The target is the SH2 domain of human SH2 domain-containing protein 4A.

Target sequence: WFHGILTLKKANELLLSTGMPGSFLIRVSERIKGYALSYLSEDGCKHFLIDASADAYSFLGVDQLQHATLADLVEYHKEEPITSLGKELLLYPC

Starting nanobody sequence, numbered sequentially rather than by an antibody scheme: EVQLVESGGGVVQPGRSLRLSCAASGFTISSNLMHWVRQAPGKGLEWIGNIWSDGTTKYNPSLKSLVTISRDDSTNTLYLQMNSLRAEDTAIYYCARSPDGGVLDEYDDGSNYWGKGTLVTVSS

In silico complex, binder last:
């Protein structure tokens, strides 16, 4: 699921080719110079930004549990939605 | 059309305070979850804090004692007050509106939910 440097548009193409809501990947965005989790929802693709500033990983903009590695973040969100009101579960590594 | 324009950045001496502004148009900030985020040179994005529609504020625990987020609903403007500035506070400061669920995201056009940022340089 880790893709290194990948554009938002290429991530959309990969996710849409799966046709399965719950498909995801982690990439590096050159535009923001940081990690993003790209996710296929039933309503289309989403690109959640990751805060890596504290030598740990969490989603940007929320006071969530910080994870020691990106793999720990992915494992945690297999059963816990990314957003408080959402249904984003990391089901299908792309 | 949604726009966010940050201002108030510049060169400031260590130990001083600075207030940044974020003027919003195309939507009402008091009806949305608004954030401040910064990016220091060579670093990733760092969340500073947010202000909820009901006025509740939440902060990055490492910054909580140094920053205050407020807004003026009559001018549709978001503020970041920073105190006791240090060299490590040198960064581009962004305001942003989060979409659903409070997590900030990257958009294809890049600009409708994020400002272009204002540079703060803490240097003697």
């Amino acid at each position: 699921w880790f893709h290194g440097i990948l554009t938002l548009k290429k991530a959309n193409e990969l996710l849409l080719s799966t046709g399965m809501p719950g498909s995801f990947l982690i990439r590096v965005s050159e535009r923001i110079k940081g990690y993003a989790l790209s996710y296929l929802s039933e309503d289309g693709c989403k690109h959640f930004l990751i805060d890596a500033s504290a030598d740990a990983y969490s989603f940007l903009g929320v006071d969530q549990l910080q994870h020691a590695t990106l793999a720990d973040l992915v494992e945690y969100h297999k059963e816990e939605p990314i957003t408080s009101l959402g249904k984003e579960l990391l089901l299908y590594p792309c | 059309e949604v726009q966010l324009v940050e201002s108030g950045g510049g060169v400031v001496q260590p130990g001083r305070s600075l207030r940044l502004s974020c003027a919003a148009s195309g939507f009402t900030i008091s009806s949305n979850l608004m954030h401040w985020v910064r990016q220091a040179p060579g670093k990733g994005l760092e969340w500073i804090g947010n202000i909820w529609s009901d006025g509740t504020t939440k902060y990055n625990p490492s910054l909580k004692s140094l920053v205050t987020i407020s807004r003026d609903d009559s001018t549709n403007t978001l503020y970041l007050q920073m105190n006791s500035l240090r060299a490590e506070d040198t960064a581009i400061y962004y305001c942003a509106r989060s979409p659903d669920g409070g997590v900030l995201d990257e958009y294809d056009d890049g600009s409708n939910y994020w400002g272009k940022g204002t540079l703060v340089t803490v240097s003697s």

All structures and binding outcomes described here are computed predictions, not measurements.

The first trial makes D108F in the binder's CDR3, where the aspartate rests against target L8. Is this variant predicted to be a stronger binder than the starting design?

No, it is expected to bind about as well, so the starting design remains the incumbent, the best design so far. F108 lies against target R31 instead, while binder D105 gains contacts with target H47 and binder E106 with target I32. The gains and the loss may cancel out.

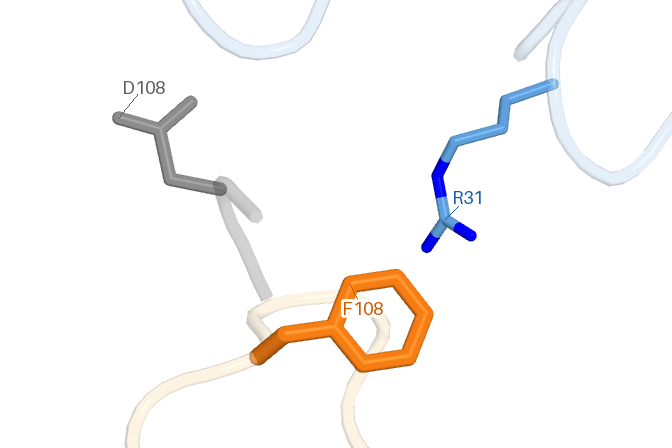
D108F is shown beside target R31, with the old binder laid onto the new pose, the old side chain gray, the new one orange and target residues blue. Throughout, dashed lines are the polar contacts of just the one model drawn; the description keeps to bonds found in a majority of the models.

Binder G101, in CDR3, only grazes target V62, T83 and S84. Is the G101E variant predicted to be a poorer binder than the incumbent?

No, it is modelled as an equivalent binder, and the mutation is not kept. The glutamate meets target T83 and hydrogen-bonds to S84. These contacts may only just repay the cost of stripping water from a charged group.

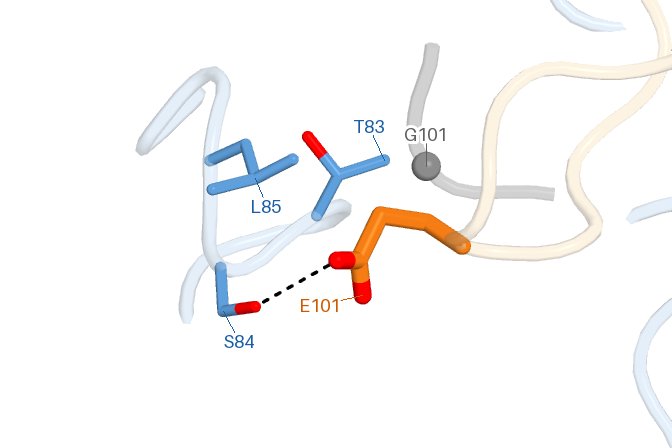
G101E is shown with target T83, S84 and L85.

The next trial makes L104V+E106D+D108T in CDR3. Binder L104 pairs its backbone with target L49 and L60 and leans on L60. Binder E106 forms salt bridges with target R27 and R31, hydrogen-bonds to S29 and the H47 backbone, and touches L8 and L49. Binder D108 also touches target L8. Is this variant expected to be worse at binding than the incumbent?

Yes, it is predicted to be worse and is dropped. V104 loses the backbone pairing, D106 keeps only the bridge to target R31, and T108 has no lasting contact, although binder D100 gains a bridge to target K46. The shorter side chains at 104 and 106 plausibly fit less well, but no single mutation can be blamed.

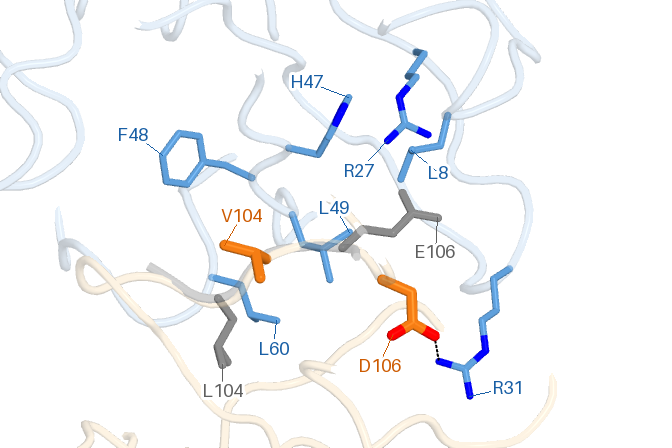
E106D and L104V are shown with target L8, R27, R31, H47, F48, L49 and L60.

Binder L33, in CDR1, has no lasting target contact, while in CDR3, D100 brushes target T83 and Y107 brushes target L8 and R31. Would L33D+D100G+Y107E hurt how the binder sticks?

No, the prediction is for no real effect, and the incumbent stays. The new residues remain largely out of contact, which probably explains the tolerance. Elsewhere, binder N50, W52 and K58 settle against target V62, and binder H35 leaves target G61.

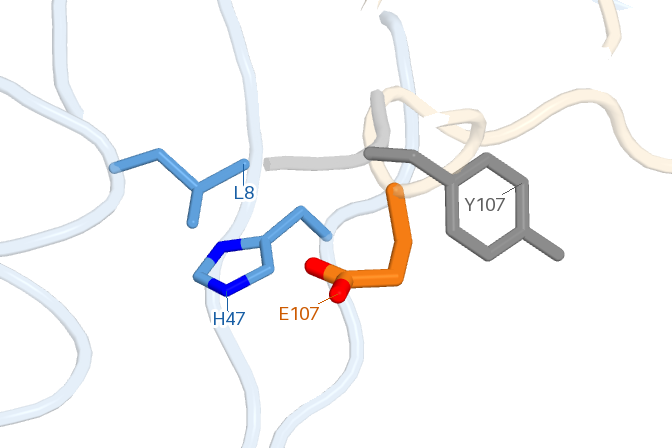
Y107E is shown with target L8 and H47.

Binder E106 bridges to target R27 and R31 and hydrogen-bonds to S29, among its other contacts. Does the E106R variant gain or lose predicted affinity compared with the incumbent?

It loses predicted affinity and is set aside. The variant cannot be placed reliably on the target, so its contacts are unknown. A likely cause is repulsion, since a positive side chain replaces a negative one beside two target arginines.

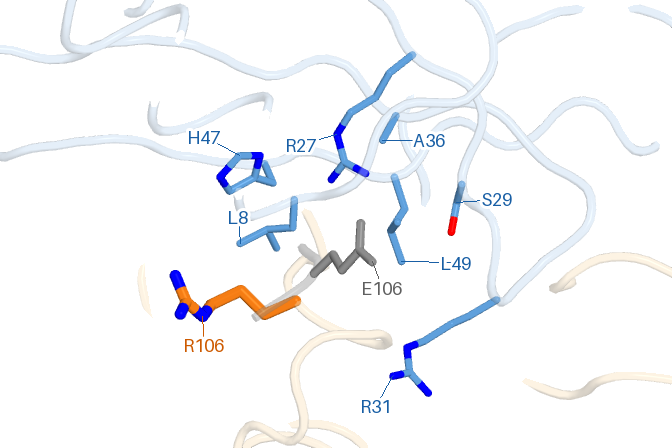
E106R is shown with target L8, R27, S29, R31, A36, H47 and L49.

In CDR2, binder N50 makes only glancing contact with target G61. Is the N50M variant likely to gain or lose affinity?

It is predicted to gain affinity and becomes the incumbent. Binder M50 and W52 now press against target V62, binder G102 pairs with that residue's backbone, and binder W47 meets target L60. Contacts from binder H35 to target G61 and binder E106 to target L8 lapse. A long, nonpolar methionine probably suits the hydrophobic valine better than a short, polar asparagine does.

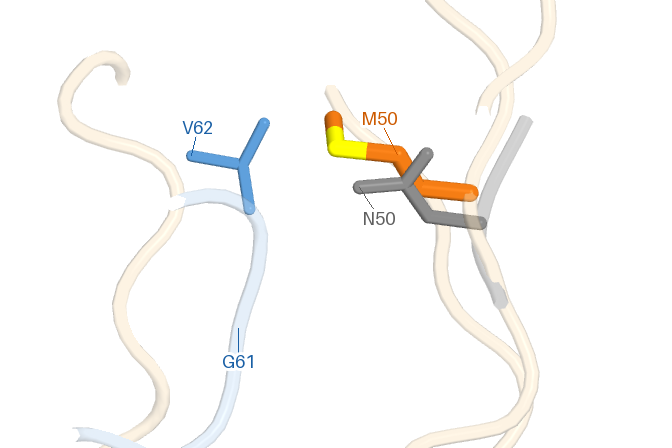
N50M is shown with target G61 and V62.

Binder H35, in CDR1, now just skims target G61. In CDR3, V103 sits against target F48, F59 and T83, and L104 pairs with the backbone of target L49 and L60. Is the H35N+V103L+L104W variant predicted to be a stronger binder?

No, it is predicted to be far weaker and is discarded. No dependable bound arrangement emerges. Enlarging two adjacent interface residues may overcrowd the site, though the mutations' effects cannot be separated.

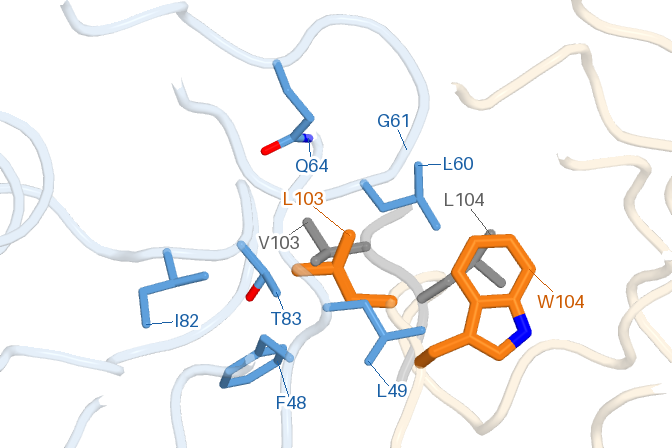
V103L and L104W are shown with target F48, L49, L60, G61, Q64, I82 and T83.

Binder K58, in CDR2, hydrogen-bonds to the backbone of target V62. Is the K58L variant expected to be a poorer binder than the incumbent?

No, it is computed to be equivalent, and K58 stays. Leucine cannot make that hydrogen bond but lies against target V62 instead, apparently an even trade.

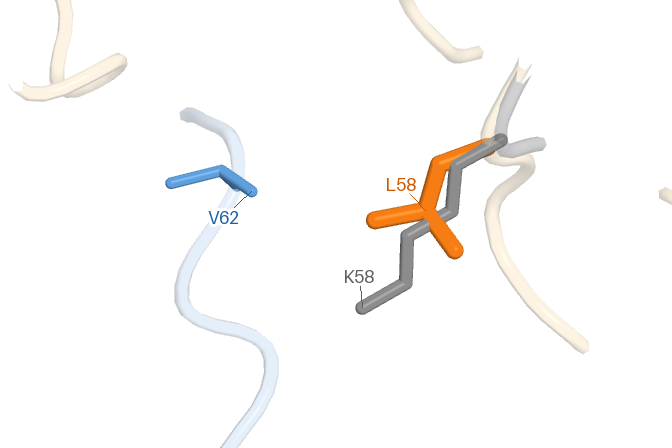
K58L is shown with target V62.

Binder L104 rests its side chain on target L60 while its backbone bonds to target L49 and L60. Is the L104I variant predicted to be worse at binding than the incumbent?

Yes, it is modelled as worse and is not kept. I104 retains those contacts and adds target G61, but binder V37, L45 and D105 lose contacts with target L60, L49 and H47, respectively. Binder D100 gains a bridge to target K46 but also nears the like-charged target E88. Isoleucine branches next to the backbone, which may shift how the loop is seated.

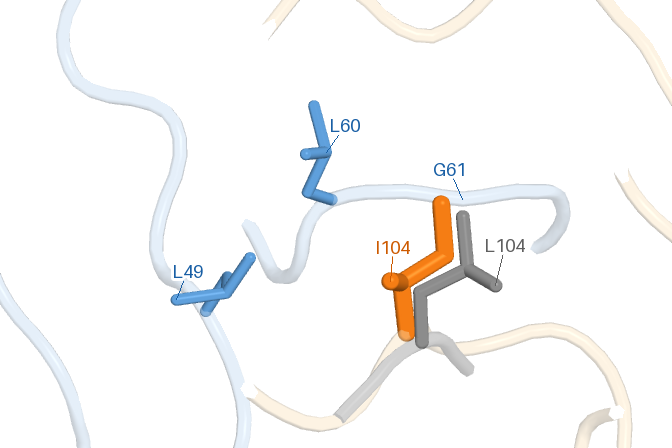
L104I is shown with target L49, L60 and G61.

In the incumbent, binder D100 scarcely reaches target L85. Would D100F hurt how the binder sticks?

Yes, it is predicted to hurt, so D100 stays. The phenylalanine only brushes target K46 and T83, and binder E106 regains target L8. These contacts do not explain the decline.

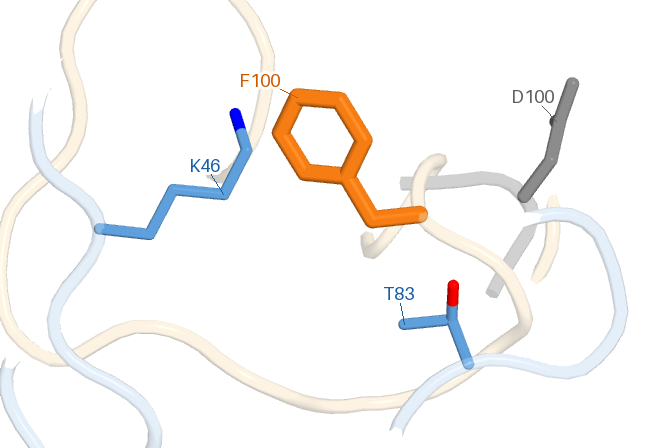
D100F is shown with target K46 and T83, with the old binder laid onto the new pose.

Binder D109, in CDR3, lightly touches target C45 and K46. Does the D109F variant gain or lose predicted affinity compared with the incumbent?

It gains predicted affinity, and D109F joins N50M in the incumbent. F109 lies against target R31 and I32 and makes a backbone hydrogen bond to R31. Binder E106 regains target L8 but loses its bridge to R31, and binder W114 leaves target L60. The ring probably more than compensates by covering the isoleucine and the arginine's nonpolar stem.

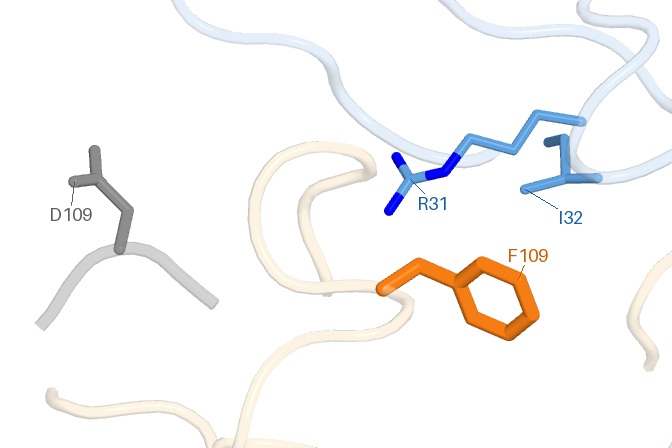
D109F is shown with target R31 and I32, with the old binder laid onto the new pose.

Binder S111, also in CDR3, makes no consistent contact with the target. Is the S111E variant likely to gain or lose affinity?

It is predicted to lose a great deal of affinity and is dropped. E111 makes no consistent contact either, and binder W114 regains target L60. The contacts offer no explanation for so large a loss.

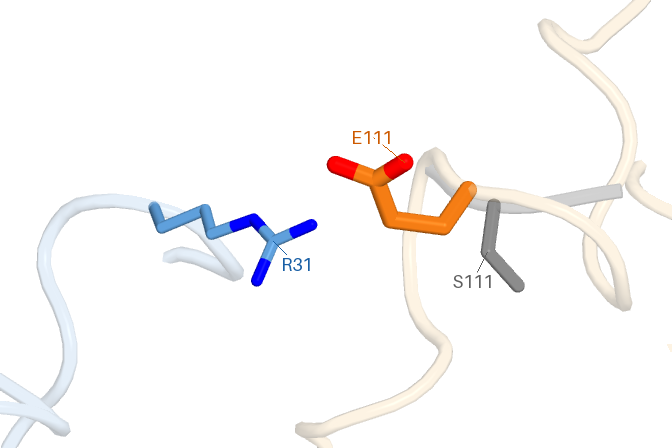
S111E is shown with target R31.

Binder F109 covers target R31 and I32 and bonds to R31 through its backbone. Is the F109L variant predicted to be a stronger binder?

No, it is predicted to be much weaker, so F109 stays. Leucine keeps both interactions with target R31 but misses I32, and binder E106 loses a backbone hydrogen bond to target R31. Hydrophobicity alone seems insufficient, and the ring's reach probably matters.

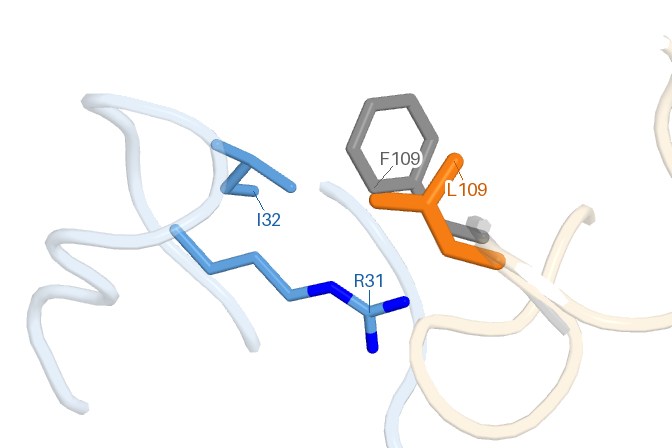
F109L is shown with target R31 and I32.

Binder D105, in CDR3, rests on target H47 and hydrogen-bonds to its backbone. Is the D105T variant expected to be a poorer binder than the incumbent?

Yes, it is modelled as poorer and is set aside. T105 touches target F48 instead, while binder K58 gains target D63 and binder W47 loses target Q64. A short threonine may offer too little in exchange for the contacts with target H47.

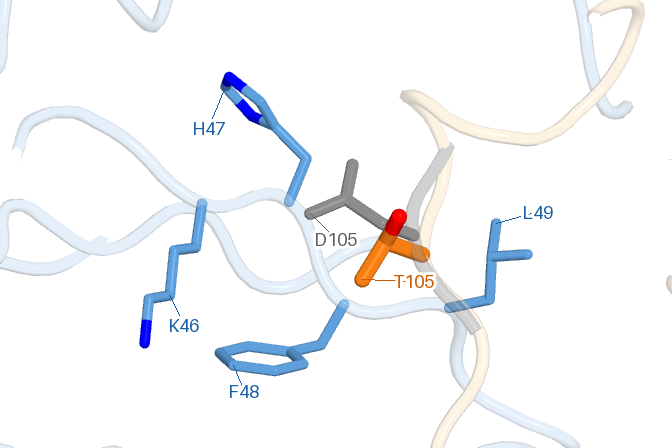
D105T is shown with target K46, H47, F48 and L49.

The next trial combines L104F+D105R+S111E. Binder L104 holds target L49 and L60, binder D105 engages target H47, and binder S111 has no regular partner. Is this variant predicted to be worse at binding than the incumbent?

No, it is predicted to be better, and all three mutations are carried forward. F104 keeps the backbone pairing and covers target L60 and G61. R105 lies along target K46 and F48, despite sharing the lysine's charge. Binder L33, H35 and G44 gain contacts with target V62, G61 and K33, respectively, while binder L45 and W47 lose some packing. The larger side chains at 104 and 105 may fill the site better, but neither is tested alone. E111 just grazes target R31, and its poor showing alone suggests that its effect is either outweighed or dependent on context.

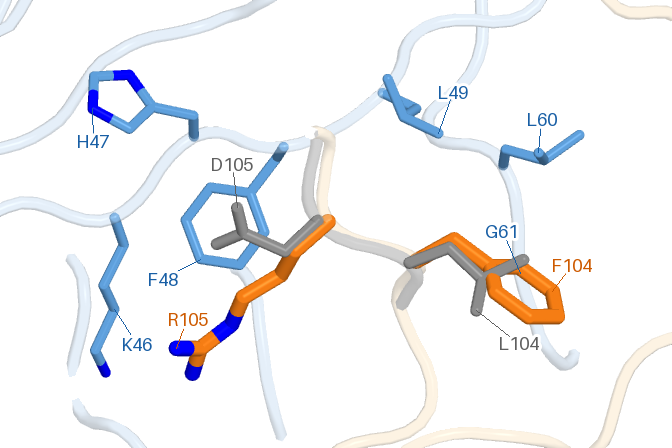
L104F and D105R are shown with target K46, H47, F48, L49, L60 and G61.

Binder Y107, in CDR3, now only brushes target R31. Would Y107P hurt how the binder sticks?

Yes, it is predicted to hurt badly, and the incumbent stands. P107 and binder L45 meet target I32, and binder W47 and K58 meet target V62, but the contacts just gained by binder L33, H35 and G44 vanish. Since glutamate is tolerated here in an earlier combination, proline's restriction of the backbone is a likelier cause than loss of the ring.

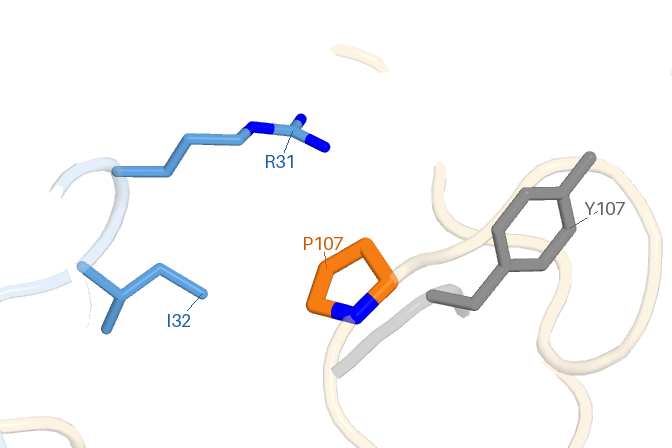
Y107P is shown with target R31 and I32.

The best design overall carries N50M+L104F+D105R+D109F+S111E. It has a confidently modelled interface and is predicted to bind far better than the starting design.

Its sequence is: EVQLVESGGGVVQPGRSLRLSCAASGFTISSNLMHWVRQAPGKGLEWIGMIWSDGTTKYNPSLKSLVTISRDDSTNTLYLQMNSLRAEDTAIYYCARSPDGGVFREYDFGENYWGKGTLVTVSS

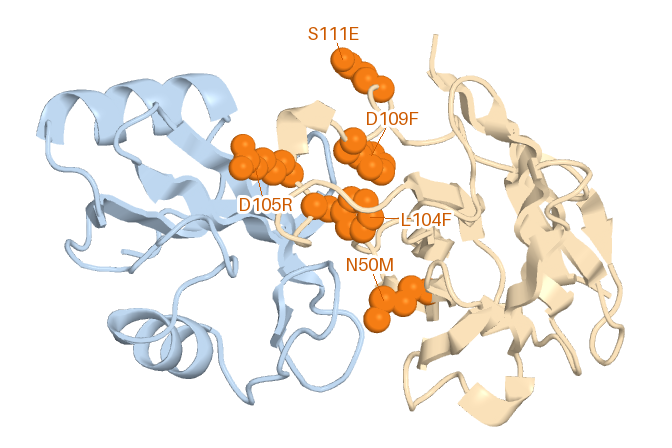
The whole final complex is shown with the target pale blue, the binder pale orange and the side chains that differ from the start as orange spheres.

The predictions favor a binder whose CDR3 pairs backbone to backbone with the target, joining binder positions 102, 104 and 106 to target V62, L49, L60 and H47. Along that stretch, they favor glutamate at 106, facing target R27 and S29, and leucine or phenylalanine at 104, against target L60. Binder V103 fills a largely hydrophobic patch of target F48, F59, I82 and T83. Position 105 does well with aspartate, or with arginine alongside binder F104 and E111.

Around this core, the predictions favor methionine at 50 against target V62 and phenylalanine at 109 against target I32. The binder's framework contributes too, with nonpolar V37, L45, W47 and W114 gathered around target L60.

They disfavor a positive charge at binder position 106, side chains that branch next to the backbone at 104 or 105, proline at 107, leucine in place of the ring at 109, phenylalanine at 100, and S111E on its own. Combinations that shorten 104 and 106 or enlarge 103 and 104 also fare poorly.